The target is a TetR-family transcriptional regulator from Actinomycetota, possibly a single domain of the protein.

Target sequence: MATKQPVHRQQGAATRTKLLQAGKQVLAERGYHAARVDDVVSVAQVSHGSFYLYFPNKEALILELARECAQELGAMTEALGEISADASGREALRAWLTEFLALYRSYGVVVRAWVENQFNNAELTQLGLDSFASIAEALMERMSRSHPEDGPLRVVALVSMMERFTSLIVNQDLGPDDLVLDTAATVIHRGFFAGVPA

The site is a mostly helical surface, with a hydrophobic center and charged side chains around it. The binder, an 83-residue miniprotein, meets it mainly through its third helix.

Starting binder: MSDDDEDDDEDDEEYEKFMKKDDDDLPEAFEDFEKMAEKLLKKLRKYYKKRKKDPDDEDAKRKFRKYLIKLIFLFIRFLRKFF

A model of the two together, with the target as the first chain:
Amino acid sequence: MATKQPVHRQQGAATRTKLLQAGKQVLAERGYHAARVDDVVSVAQVSHGSFYLYFPNKEALILELARECAQELGAMTEALGEISADASGREALRAWLTEFLALYRSYGVVVRAWVENQFNNAELTQLGLDSFASIAEALMERMSRSHPEDGPLRVVALVSMMERFTSLIVNQDLGPDDLVLDTAATVIHRGFFAGVPA
Amino acid sequence: MSDDDEDDDEDDEEYEKFMKKDDDDLPEAFEDFEKMAEKLLKKLRKYYKKRKKDPDDEDAKRKFRKYLIKLIFLFIRFLRKFF
């Protein structure tokens, strides 16, 4: 580290983390427009003064959450490997979906805000568009190897199903994670990668 | 401004209005969803073809990505209403 912060940085990181976690909860409960700094500090159990040490307003807090989500989506895009039509492709897909579920447990509320067009901020909106465009194009490229005649509509269906399936897992008790992930991987692999009869 | 840019601007405004709508009117929401989905799909197909014809067309690439994601978000929002 070229410049080292004093001991306050360690305490600051813990408080900053509390504020980010509280921001996720407030965004989930109230949505972007109804969310207030008062709500965030109440959930985090910190003072208003403590909030303003780290963020000038709610928009800055939410932008940081969106940047973290976009960074995780970017990592998912880079981690996407080959998804062959056979059983090894199914297992690769299952492993990748497991990571997407973990991302959705951490940032699903940000994804919901993007999907519901909750943000009235161009930077926040563009982060979502760019992040999802990158994942969709990576998935479309793998689908095109197995199904070269398919157009982009297939990836619209895939990404929609992937998001909805993981959202339902996170927000509903559908059973043990392994069973639900096995089901999702089987359905998605058969539907989009293993091939469809002519 | 080209004819394509004017159509895109009009459809972008219509999309923004649609995504701001209240979800209370489910029968009208389904009809409005179908109309919006058809418009976005037409745009997506248009720029997919342009991108394939000229892979170096950066405007077509950018617009393809835009309409791909708008259509994905439209589908996810529709599915959330009913599932």

Nothing here is measured: all structures and effects on binding are computed predictions. Each variant is made from the best design so far, the incumbent, and compared with it.

## Positions 71, 73 and 76

With glutamine in place of Leu71, isoleucine in place of Phe73 and aspartate in place of Ile76, the modelled binder is seemingly far weaker. In the starting design, Leu71 rests on the target's Val156, Phe73 on Trp114, Val115 and Phe132, and Ile76 on Val115, Ser160 and Glu163. The variant cannot be placed reliably on the target. Lost hydrophobic contact and an acid beside Glu163 are plausible causes, though the mutations cannot be judged separately.

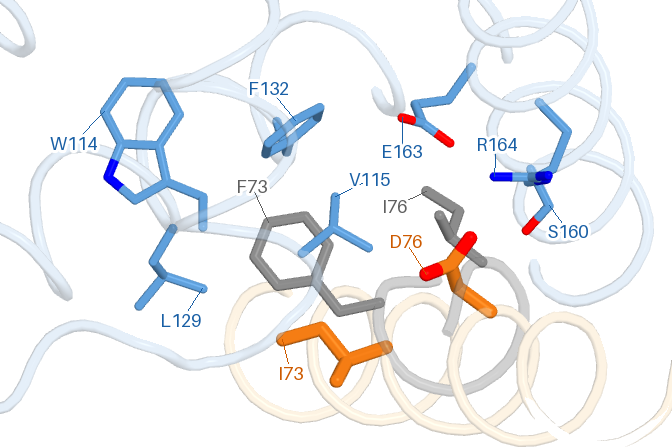
Aspartate at 76 and isoleucine at 73 near the target's Trp114, Val115, Phe132 and Glu163, with old side chains gray, new ones orange and target residues blue. These views use one predicted model apiece and draw its polar contacts as dashes; the text counts only contacts that most of the models share.

## Position 69

Valine in place of Ile69 shifts predicted binding very favorably. Both side chains nestle against the target's Leu129, Phe132 and Ala133, so the contacts do not explain the gain. Valine is one carbon smaller and may let the helix seat more comfortably. This variant becomes the incumbent.

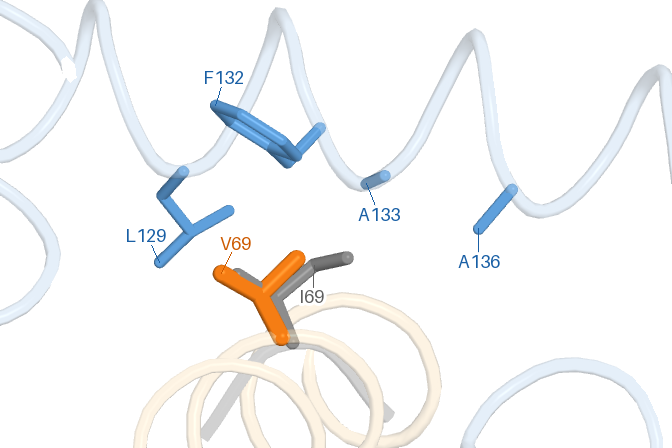
Valine in place of Ile69, beside the target's Leu129, Phe132, Ala133 and Ala136.

## Positions 51, 75 and 80

For leucine in place of Arg51, valine in place of Phe75 and tyrosine in place of Arg80, the computed verdict on binding is steady. Position 51 loses its salt bridge to the target's Glu137, and position 75 loosens its hold on Val156. Arg80 pairs with the target's Glu116 but lies near the like charges of Arg112 and Arg164, whereas tyrosine hydrogen-bonds to Tyr104 and Glu163. Gains and losses may cancel, and the incumbent stays.

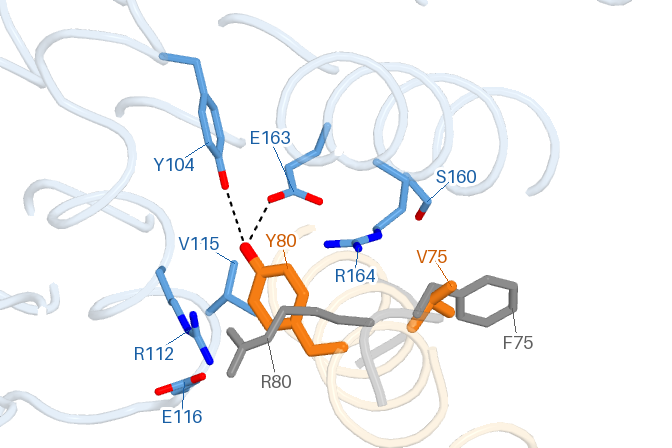
Tyrosine at 80 and valine at 75, with the target's Tyr104, Arg112, Glu116, Ser160, Glu163 and Arg164.

## Positions 44, 48 and 51

The model suggests that lysine in place of Leu44, phenylalanine in place of Tyr48 and isoleucine in place of Arg51 leave affinity lower than before. Lys44 still meets the target's Pro152, but Phe48 only grazes it, and the bridge from 51 to Glu137 is gone. The binder's Leu68 also trades contact with Ala136 for Pro152. Poorer seating of the second helix may be responsible.

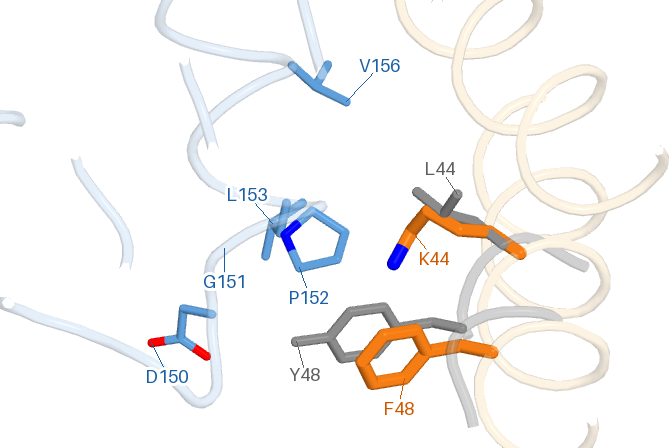
Phenylalanine at 48 and lysine at 44, around the target's Gly151, Pro152 and Leu153.

## Positions 16, 48 and 79

Once valine is in place of Glu16, aspartate in place of Tyr48 and methionine in place of Leu79, the predicted interaction is preserved. Position 16 gives up a hydrogen bond to the target's Asn117, Asp48 still touches Pro152, and Met79 reaches Ser160 as well as Arg164. The binder's Arg51 also loses its salt bridge. These outlying polar contacts appear to be negotiable, but nothing is carried forward.

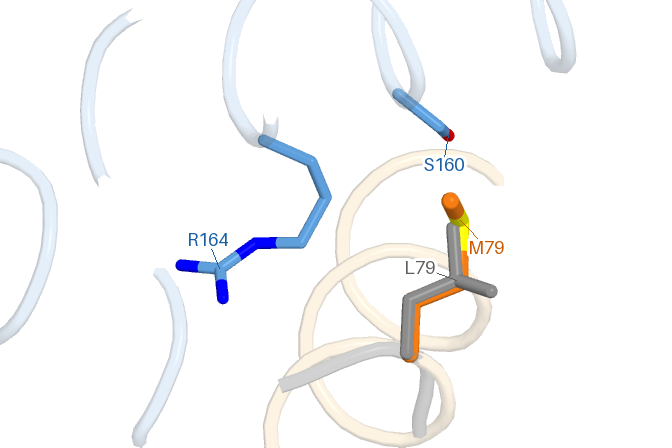
Methionine in place of Leu79, near the target's Ser160 and Arg164.

## Position 68

What aspartate in place of Leu68 does to predicted binding is reduce it sharply. The incumbent's leucine sits against the target's Ala136, while aspartate merely brushes Ala136, Pro152, Val155 and Val156. These nonpolar neighbors offer a carboxylate nothing in return for the water it sheds, which probably explains the loss.

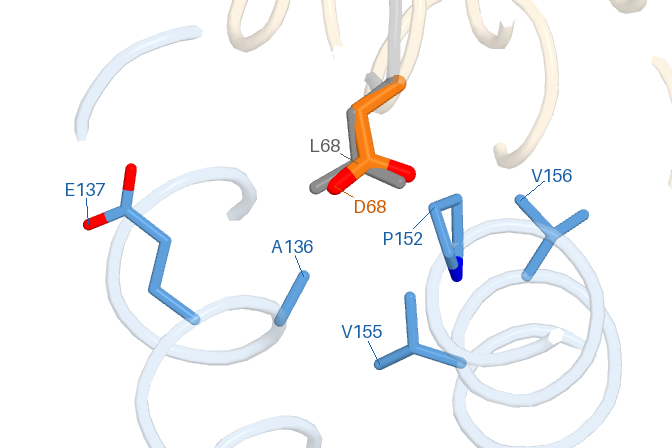
Aspartate in place of Leu68, among the target's Ala136, Pro152, Val155 and Val156.

## Positions 68, 69 and 76

The variant with lysine in place of Leu68, tyrosine in place of Val69 and leucine in place of Ile76 seems a far weaker binder in the model. The original residues cover the target's Ala136, Phe132 and Val115 respectively, but no dependable arrangement emerges for their replacements. Lysine brings charge to a nonpolar patch, and tyrosine may be too bulky where valine fits. The conservative change at 76 cannot be assessed in this company.

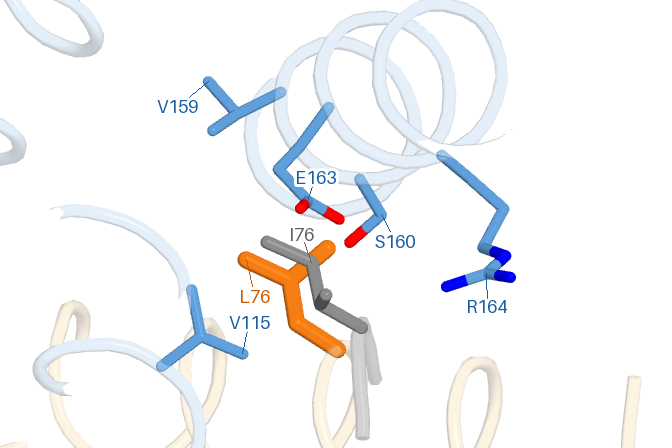
Leucine in place of Ile76, near the target's Val115, Val159, Ser160 and Glu163.

## Positions 75, 77 and 80

Valine in place of Phe75, methionine in place of Arg77 and leucine in place of Arg80 leave computed binding where it was. Val75 only skims the target's Val156 and Ser160, while Met77 gains contact with Glu116. Leu80 still lies against Arg112 and Arg164, shedding both the repulsion from them and the salt bridge to Glu116, perhaps an even trade. The incumbent is kept.

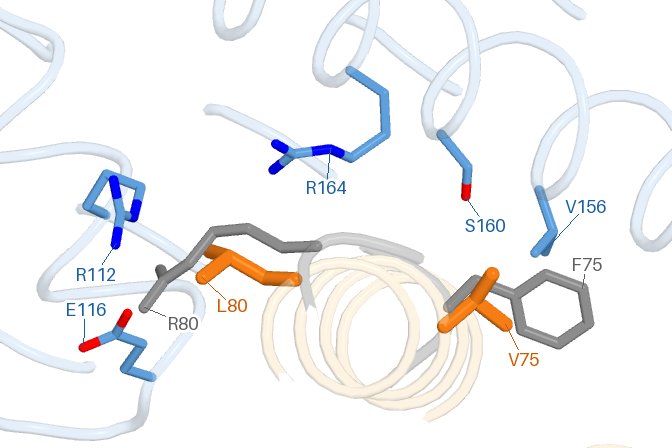
Leucine at 80 and valine at 75, with the target's Arg112, Glu116, Val156 and Arg164.

## Positions 51, 68 and 79

With glycine in place of Arg51, serine in place of Leu68 and tyrosine in place of Leu79, the predicted verdict is much worsened binding. Tyr79 keeps leucine's contact with the target's Arg164. However, Gly51 cannot reach Glu137, Ser68 leaves Ala136, and the binder's Arg65 loses a hydrogen bond to Ser134. Given the aspartate result, position 68 is a likely contributor, though glycine may also destabilize its helix.

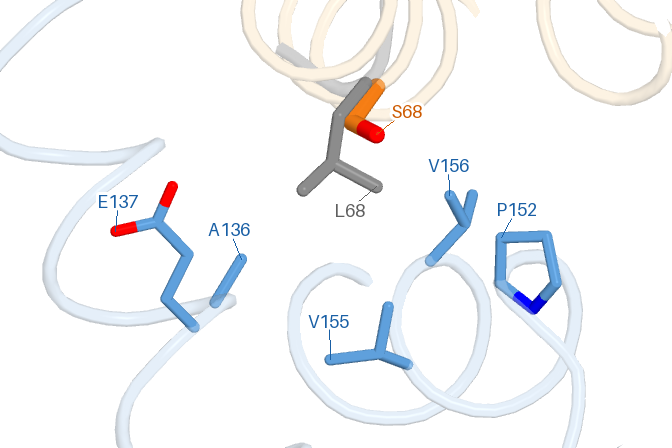
Serine in place of Leu68, with the target's Ala136, Pro152, Val155 and Val156.

## Position 68

The model suggests that asparagine in place of Leu68 lowers affinity, though less severely than aspartate. Asparagine likewise makes only glancing contact with the target's Ala136, Pro152, Val155 and Val156. The binder's Tyr48 gains a hydrogen bond to the backbone of Pro148, while its Arg65 loses the one to Ser134. Even an uncharged polar group appears a poor substitute for leucine.

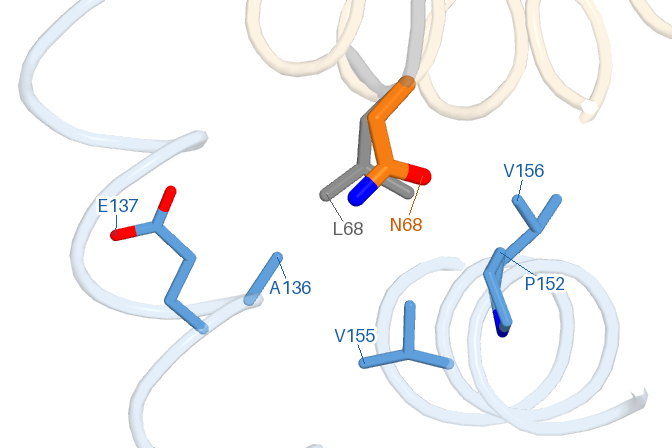
Asparagine in place of Leu68, facing the target's Ala136, Pro152, Val155 and Val156.

## Positions 70, 75 and 80

Once phenylalanine is in place of Lys70, valine in place of Phe75 and lysine in place of Arg80, the predicted interaction is strengthened. Phe70 lightly touches the target's Leu129, where lysine has no lasting contact, and Val75 now sits against both Val156 and Ser160. Lys80 keeps the bridge to Glu116 without arginine's close approach to like charges.

Elsewhere, the binder's Leu68 adds contact with Val155, its Glu16 switches to a backbone hydrogen bond with Asn117, and its Asp23 comes near the similarly charged Glu116. Relief of repulsion at 80 may help, but no mutation is isolated, and Val75 also appears in variants that change little. All three pass into the new incumbent.

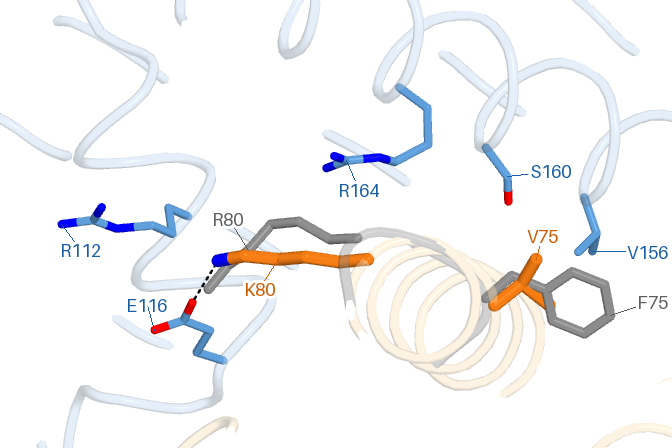
Lysine at 80 and valine at 75, with the target's Arg112, Glu116, Val156, Ser160 and Arg164.

## Position 51

What leucine in place of Arg51 does to predicted binding is essentially nothing. The salt bridge to the target's Glu137 disappears with no contact to replace it. An exposed ion pair often contributes little, and the binder's Arg65 also pairs with this glutamate, which may make Arg51 dispensable. The incumbent is unchanged.

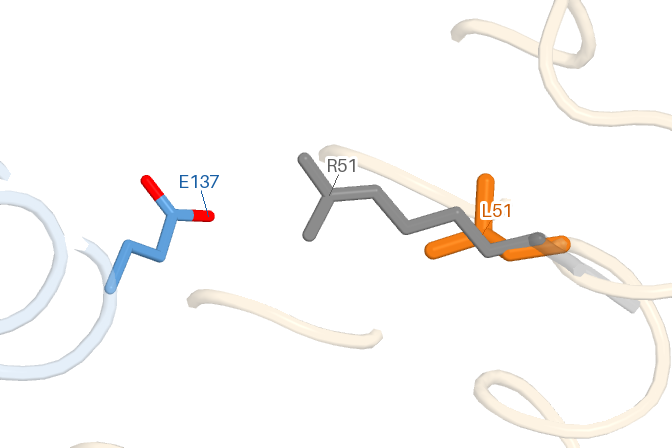
Leucine in place of Arg51, near the target's Glu137.

## Position 62

Modelled with methionine in place of Arg62, the binder is seemingly no different in strength. Although this position is on the third helix, neither side chain engages the target consistently. There is apparently no contact to gain or lose, and arginine stays.

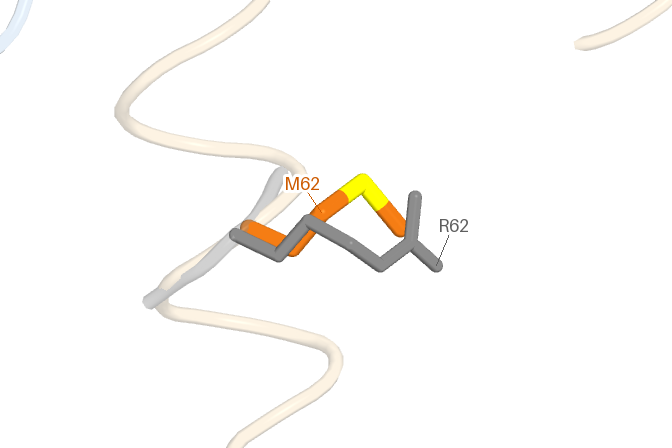
Methionine in place of Arg62, with no target residue close enough to draw.

## Positions 44, 68 and 79

Tyrosine in place of Leu44, phenylalanine in place of Leu68 and isoleucine in place of Leu79 shift predicted binding unfavorably. Positions 44 and 79 keep their target partners, Pro152 and Arg164. Phe68 spreads beyond Ala136 and Val155 to Met140, Pro152 and Val156, but the binder's Phe64 loses Met140 and Pro152. The larger side chains may crowd out a useful neighbor, so a wider reach need not mean a better fit.

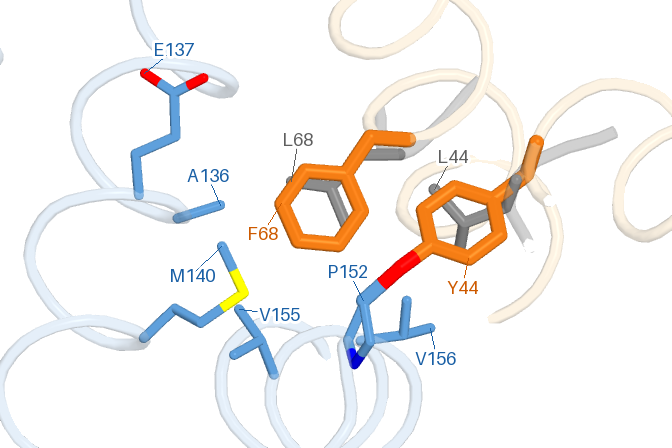
Phenylalanine at 68 and tyrosine at 44, with the target's Ala136, Met140, Pro152 and Val155.

## Position 41

For lysine in place of Leu41, the computed verdict on binding is no real change. Leucine just reaches the target's Leu153, and lysine lies more fully against it. The extra contact is probably too peripheral to matter, and it is not adopted.

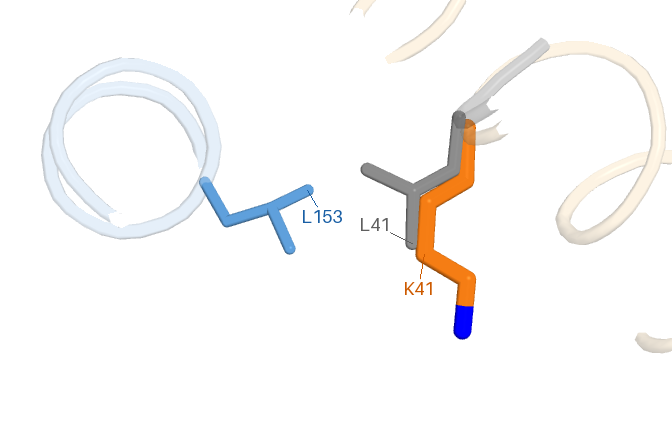
Lysine in place of Leu41, beside the target's Leu153.

## Positions 45, 46 and 49

The model suggests that tyrosine in place of Arg45, leucine in place of Lys46 and asparagine in place of Lys49 leave affinity where it was. Tyr45 exchanges arginine's faint contact with the target's Leu153 for a firmer one with Pro152, and the binder's Tyr48 picks up Gly151. Positions 46 and 49 remain clear of the target. Further coverage of this edge seems to add little, so the incumbent stands.

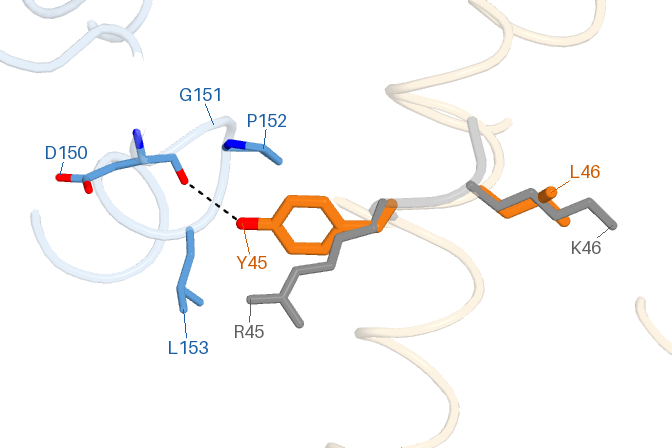
Tyrosine at 45 and leucine at 46, with the target's Gly151, Pro152 and Leu153.

## Positions 45, 68 and 71

Once glutamate is in place of Arg45, glutamate in place of Leu68 and valine in place of Leu71, the predicted interaction is undermined. Val71 retains the target's Val156, but Glu45 loses touch with Leu153, and Glu68 only skirts the patch around Ala136 and Val155. The binder's Arg65 loses contacts with Ser134 and Glu137, while its Tyr48 gains some with Asp150 and Gly151. The loss is consistent with the other polar substitutions at 68, though not attributable to that position alone.

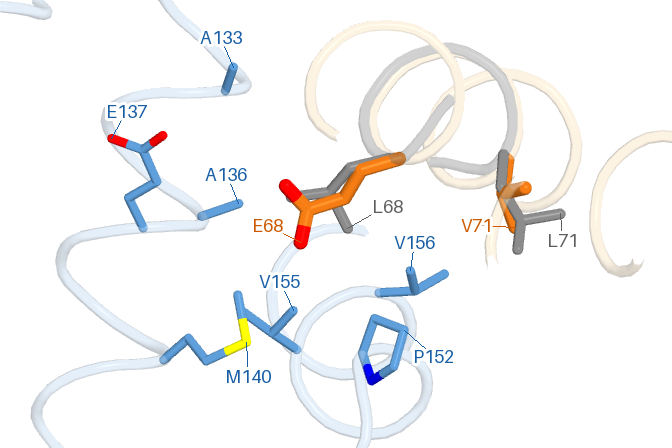
Glutamate at 68 and valine at 71, with the target's Ala136, Met140, Val155 and Val156.

## Positions 10, 46 and 61

Lysine in place of Glu10, leucine in place of Lys46 and arginine in place of Lys61 do essentially nothing to predicted binding. None holds a contact with the target before or after mutation, which probably explains why even a charge reversal passes unnoticed. The incumbent remains.

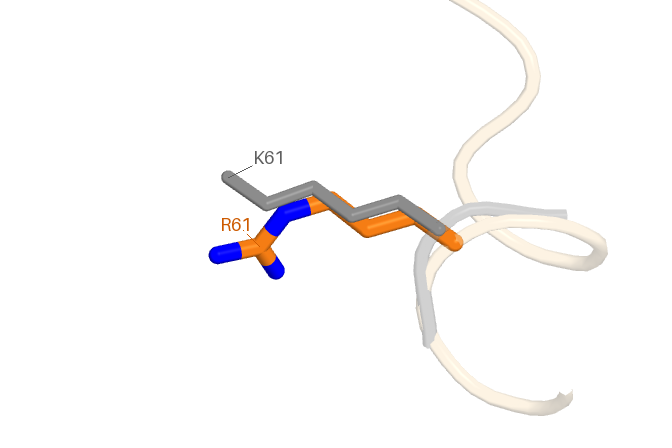
Arginine in place of Lys61, with no target residue within drawing range.

## The resulting design

The best design has valine in place of Ile69, phenylalanine in place of Lys70, valine in place of Phe75 and lysine in place of Arg80. It is predicted to bind far better than the starting design, with a confidently modelled interface.

Final binder: MSDDDEDDDEDDEEYEKFMKKDDDDLPEAFEDFEKMAEKLLKKLRKYYKKRKKDPDDEDAKRKFRKYLVFLIFLVIRFLKKFF

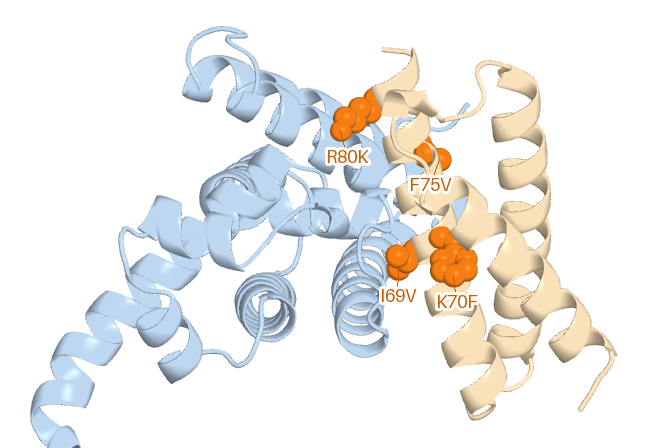
The whole final complex, with the target pale blue, the binder pale orange and side chains that differ from the start as orange spheres.

## What the target wants

The predictions favor a closely fitted hydrophobic face on the binder's third helix. The clearest preferences are leucine at 68, against the target's Ala136 and Val155, and the compact valine at 69, against Leu129, Phe132 and Ala133. The binder's Phe64, Leu71, Ile72, Phe73 and Ile76 complete this face, with Leu44 and Tyr48 covering the target's Pro152, although none of these is tested alone.

At the margins, the favored design pairs its Arg65 with the target's Glu137 and its Lys80 with Glu116, the lysine being supported only in combination with Phe70 and Val75. The salt bridge from position 51 appears optional, and the changes tried at binder positions 41, 46, 49, 61 and 62 offer no predicted gain. The predictions argue most firmly against polar or charged residues at 68 and, more tentatively, against extra bulk at 68 or 69 and against making the central face smaller and more polar at 71, 73 and 76 together.